# Minibinder design against small ribosomal subunit protein bS6

The target was small ribosomal subunit protein bS6 from Alphaproteobacteria.

Target sequence: MSNFELVCIYKAELNKQIQNKINENVEKSINEKGGKIIDKEIWGLKDLSYPINKSKKGFYIFFQIDIDSRELAKLNNALNLEENIIRHMAIKVEKHETLPTIMAEQKTN

Starting binder: GYYYDLLKEKYLDDFLEDDPLAPVFARGLIQQLDKKLKEGKISKEKYDEYVAVIEYRRDMPVKDLTAEERAQIKAKVDKIIEFLKDNDDD

Backbone model:
Amino acid sequence: MSNFELVCIYKAELNKQIQNKINENVEKSINEKGGKIIDKEIWGLKDLSYPINKSKKGFYIFFQIDIDSRELAKLNNALNLEENIIRHMAIKVEKHETLPTIMAEQKTN
Amino acid sequence: GYYYDLLKEKYLDDFLEDDPLAPVFARGLIQQLDKKLKEGKISKEKYDEYVAVIEYRRDMPVKDLTAEERAQIKAKVDKIIEFLKDNDDD
């Protein structure tokens, strides 16, 4: 069991209901592989470094997860099949940071 | 293995851009180097060299890097990933 930071980037035009459904499916996929969701954080709409599917923006969501490293390929394959996830990155860490991060979407102030 | 090949083949280019993914990549890589230092699998001198490369890219806006510098950074980080791969799981 290892600690990963998973960032998923969704298509920018999705409404919240679809975003939440994708979140649920991502979390379910992790749980089905014996993993655990520690926490998550919405980063919101951000500029992409390159356009993806003609979009210059993506919806960034940050997951703190624990999963067996041997399951990582299966997780990445499942994420690749979700058409609304345009990019994802799982990075191994030694411990999870206390949220919120500086990237967190600001509430209306 | 699979994880380090993924870093080199899929994620390294994100680190070379001004993208929200770049800091995540950098922090994870530094933490793996920290672990190798604690395990005695890398000298302090080599550790300092590797971390300095990662921090230099992390802290320098892409617009201030020449194409030559970006290519050099990519090559150096690729070597860091290979080092971590070669010393992972023994």

All structures and binding effects described here were predicted by computation, and none was measured.

## Polar contacts near target Ser49, Tyr50 and Glu94

Round 1 paired Asp19Glu with Gln32Arg in the binder's helix 2. Asp19 had hydrogen-bonded to target Ser49 and Tyr60, while Gln32 had touched target Lys92 and hydrogen-bonded to Glu94. The pair was expected to hurt badly, so the starting design remained the incumbent. No reliable binding arrangement emerged to explain why.

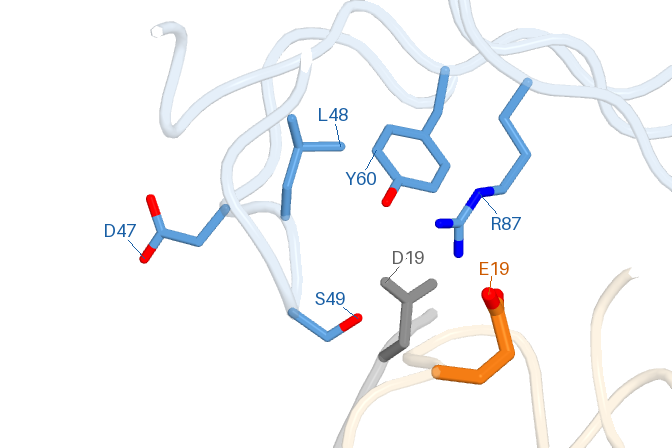
Asp19Glu overlaid on the earlier pose, with the old side chain gray, the new one orange and target residues, including Ser49 and Tyr60, blue. Here and below, any dashes link polar atoms that lie close in one sampled model; a bond that most other predictions lack is treated as absent in the text.

Round 2 tried Gln32Glu alone, replacing the same amide beside target Lys92 and Glu94. This was expected to help, and it became the incumbent. Glu32 only grazed target Lys92, while binder Lys10 gained a hydrogen bond to the target's His88 backbone, and binder Tyr11 and Asp14 settled against target Ala90 and Arg87. Any benefit may have come from these distant adjustments.

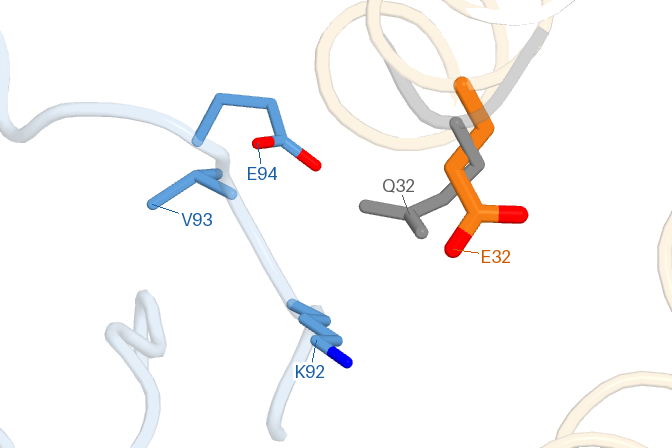
Gln32Glu beside target Lys92, Val93 and Glu94.

Round 3 made Glu17Ser in helix 1, where the glutamate had rested on target Tyr50 and formed a salt bridge with Arg87. The mutation was expected to hurt greatly. Serine merely brushed target Ser49, probably being too short to cover Tyr50.

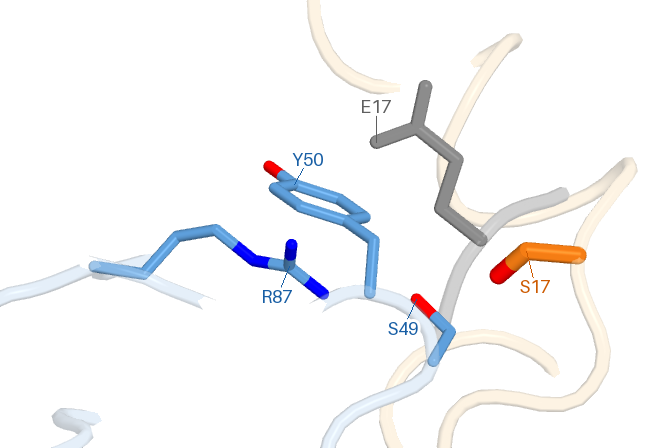
Glu17Ser with target Ser49, Tyr50 and Arg87.

In round 4, Arg70Lys changed a helix 4 residue that had lain against target Tyr50 and hydrogen-bonded to it. Little difference was expected, and the incumbent stayed. Lysine made no lasting target contact, suggesting that the arginine's interactions were dispensable.

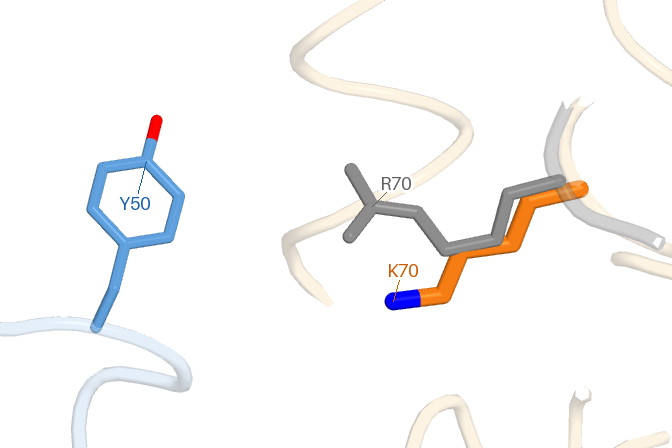
Arg70Lys near target Tyr50.

## The target's strands and neighboring loops

Round 5 tested Tyr3Phe. This helix 1 tyrosine had nestled among target Phe4, Leu72, Ile91 and Lys92, hydrogen-bonding to the Lys92 backbone. The change was expected to hurt severely, and the binder could not be placed with confidence. Since phenylalanine lacks only the hydroxyl, that backbone bond probably anchored the ring.

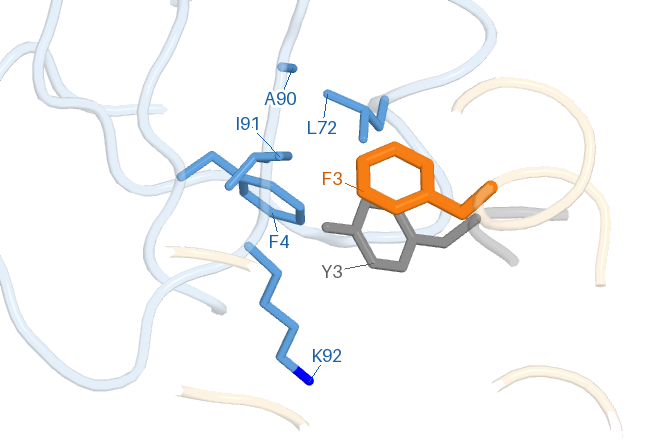
Tyr3Phe among target Phe4, Leu72, Ile91 and Lys92.

Round 6 combined Glu17Tyr and Asp18Asn. Glu17 had touched target Tyr50, loop residue Asp18 had touched and hydrogen-bonded to target Tyr60, and each had formed a salt bridge with target Arg87. Together the mutations were expected to help, and they joined Gln32Glu in the incumbent. Tyr17 lay against target Tyr50, and Asn18 preserved the Tyr60 interactions. Aromatic packing may have outweighed the lost charge pairing, though neither mutation was tested alone.

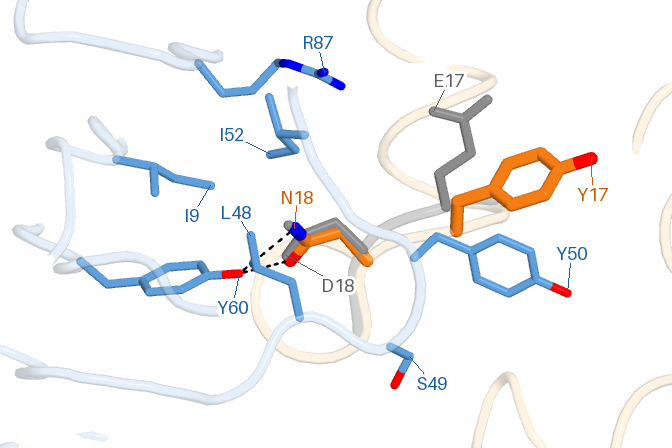
Glu17Tyr and Asp18Asn with target Tyr50, Tyr60 and Arg87.

Round 7 brought Tyr11Asp and Asp14Asn to helix 1. Tyr11 had covered target Met89, Ala90 and Ile91 and hydrogen-bonded to the Ala90 backbone, while Asp14 had formed a salt bridge with target Arg87. The combination was expected to hurt badly and gave no dependable pose. Placing a charge on a hydrophobic patch and neutralizing the partner of Arg87 were both plausible causes.

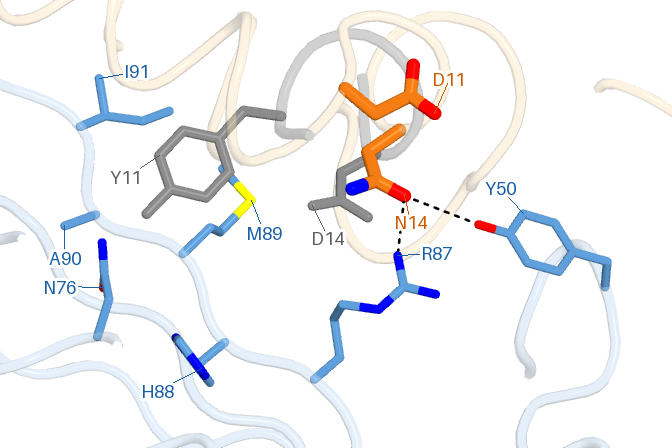
Tyr11Asp and Asp14Asn with target Arg87, Met89, Ala90 and Ile91.

Arg27Leu, in round 8, replaced a helix 2 residue that had formed salt bridges with target Glu5 and Glu97. It was expected to hurt considerably. Leucine scarcely reached target Glu5, and its uncharged side chain presumably left this acidic patch without a partner.

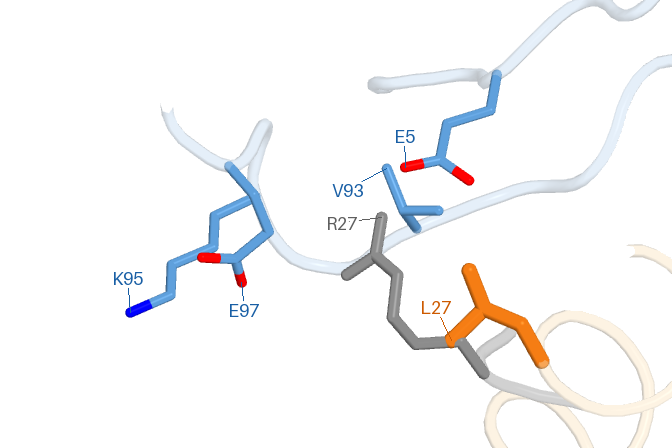
Arg27Leu near target Glu5 and Glu97.

Round 9 joined Pro20Ala with Gln72Ala. Pro20, in helix 2, had contacted target Lys46, Tyr60 and Met103, whereas binder Gln72, in helix 4, had no stable target contact. The expected effect was neutral, and neither mutation was kept. Ala20 retained only target Tyr60 and Ala72 stayed unengaged, so the proline's wider reach seemed to add little.

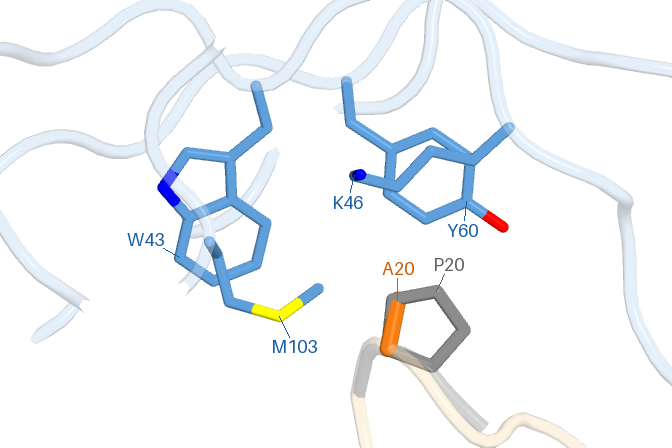
Pro20Ala with target Trp43, Lys46, Tyr60 and Met103.

## Around target Leu72 and Arg87

Round 10 introduced Tyr2Thr at the start of helix 1, where the tyrosine had leaned on target Leu72 and Ala73 and hydrogen-bonded to Asn76. It was expected neither to help nor to hurt, and the incumbent stood. Threonine still touched target Ala73, and binder Leu6 picked up target Leu72, perhaps compensating for the ring.

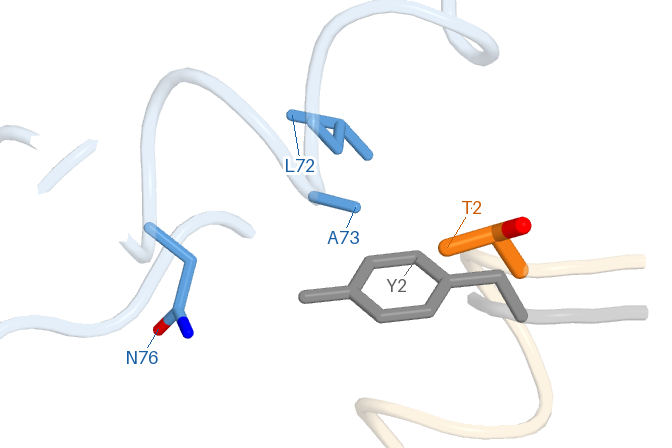
Tyr2Thr beside target Leu72, Ala73 and Asn76.

Round 11 made Asp14Ser, changing the acid paired with target Arg87. This was expected to hurt a great deal. Serine held no steady contact, the binder shifted, and its Tyr2 left target Leu72, Ala73 and Asn76. The salt bridge had probably kept helix 1 in position.

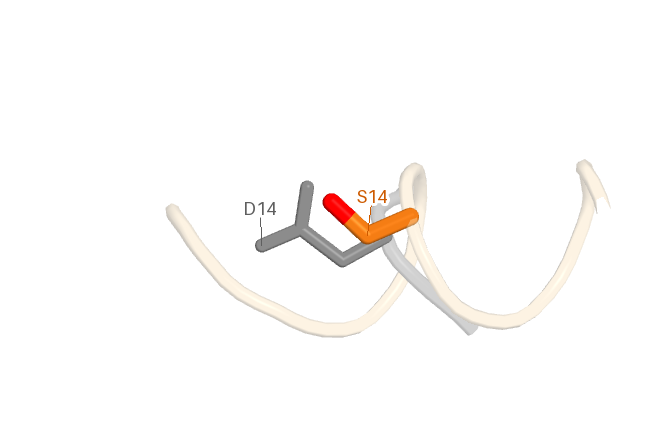
Asp14Ser, with the old binder overlaid on the new pose.

Round 12 combined Tyr3Gln and Pro20Leu. Tyr3 had filled the site between target Phe4, Leu72, Ile91 and Lys92, and Pro20 had met target Lys46, Tyr60 and Met103. The mutations were expected to hurt severely. Leucine kept the proline's partners, but glutamine only skimmed its site and lacked the bond to the target's Lys92 backbone, making it the likelier cause.

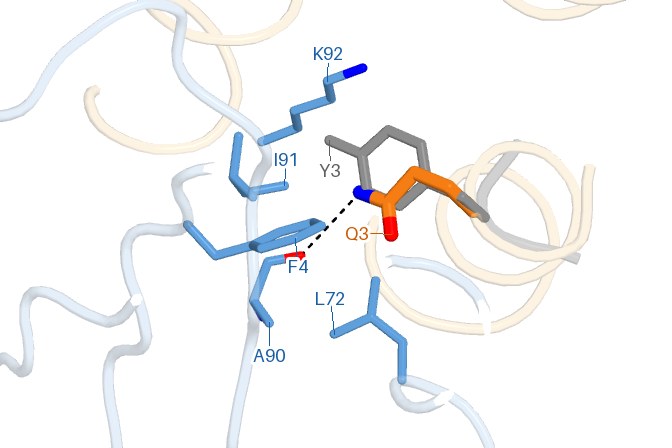
Tyr3Gln among target Phe4, Leu72, Ile91 and Lys92.

With Tyr2Ser, round 13 revisited the ring beside target Leu72, Ala73 and Asn76. No appreciable change was expected, and tyrosine was retained. Serine had no persistent target contact, and binder Tyr11 lost its hydrogen bond to target Ala90, suggesting that neither that bond nor the Tyr2 ring was essential.

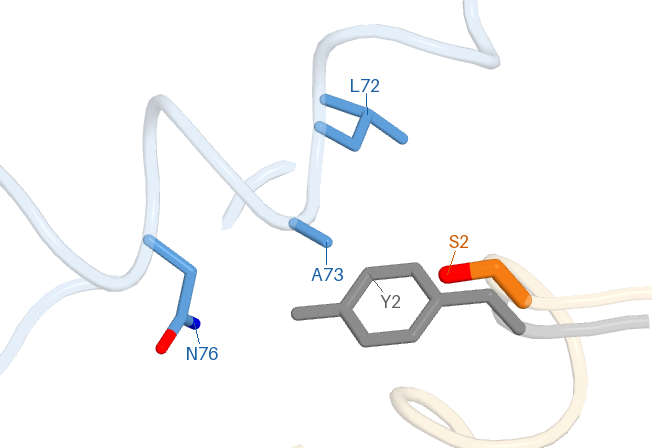
Tyr2Ser beside target Leu72, Ala73 and Asn76.

## Along target Met89 to Glu94

Round 14 paired Leu6Ser with Gln31Ser. Leu6 had brushed target Asn76, while Gln31, in helix 2, had rested against target Glu94 and hydrogen-bonded to its backbone. The pair was expected to hurt. Ser6 made no lasting contact, Ser31 kept the bond without the packing, and binder Tyr11 lost its packing against target Ala90. Reduced bulk at either mutated position could have been responsible.

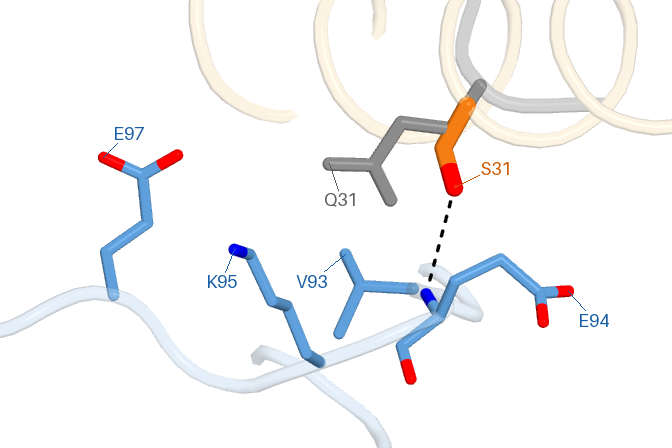
Gln31Ser near target Val93, Glu94 and Lys95.

Round 15 tried Tyr3Trp and Tyr11Phe. These tyrosines had flanked target Ile91 and hydrogen-bonded to the target backbone at Lys92 and Ala90, respectively. Swapping them was expected to hurt greatly. Trp3 touched only target Ile91, Phe11 lay against target Arg87 and Met89, and the backbone bonds disappeared. Aromatic character alone was apparently insufficient, though the mutations' separate shares were unknown.

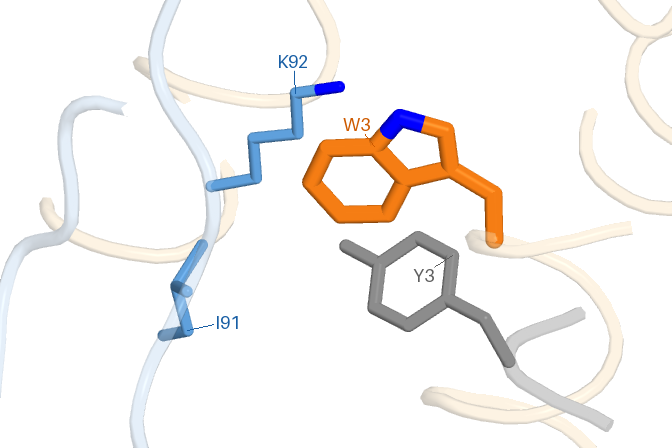
Tyr3Trp near target Ile91 and Lys92, with the old binder overlaid on the new pose.

Round 16 made Leu7Glu and Leu21Ala. Leu7, in helix 1, had grazed target Ile91, and Leu21, in helix 2, had sat against target Val7, Tyr60 and Met89. The changes were expected to hurt badly, and no trustworthy complex emerged. Alanine may have left a cavity, or glutamate may have put a charge too near hydrophobic surface.

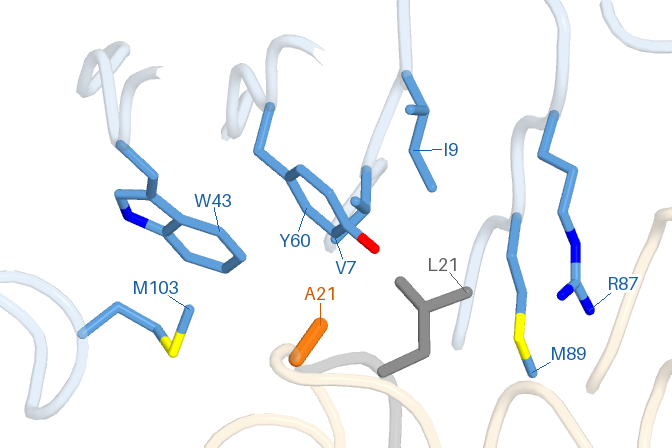
Leu21Ala with target Val7, Tyr60 and Met89.

## The whole interface

The best design was the incumbent from round 6, carrying Glu17Tyr, Asp18Asn and Gln32Glu. It was predicted to bind far better than the starting design, with a confidently modelled interface.

Final binder: GYYYDLLKEKYLDDFLYNDPLAPVFARGLIQELDKKLKEGKISKEKYDEYVAVIEYRRDMPVKDLTAEERAQIKAKVDKIIEFLKDNDDD

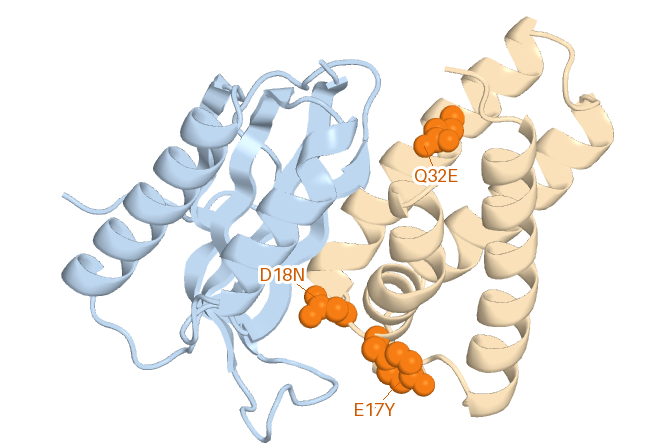
The final complex, with the target pale blue, the binder pale orange and side chains changed from the start shown as orange spheres.

The predictions favored hydrophobic cover over the target's strands around Val7, Met89 and Ile91, supplied by binder Tyr11, Leu21, Val24 and Phe25. Tyr11 and Leu21 were only mutated alongside other residues, and Val24 and Phe25 were never varied. Single mutations gave firmer support to the polar anchors: binder Tyr3 with its hydroxyl on the target's Lys92 backbone, an acid at position 14 facing target Arg87, and arginine at 27 facing target Glu5 and Glu97. Also favored were glutamate at 32 and the pairing of tyrosine at 17 with asparagine at 18, against target Tyr50 and Tyr60.

Binder positions 2, 20, 70 and 72 tolerated the smaller residues tried. The predictions argued against replacing Tyr3, removing the charge at 14 or 27, or shortening 17 to serine and, less directly, against shrinking the hydrophobic cover or adding acids to it.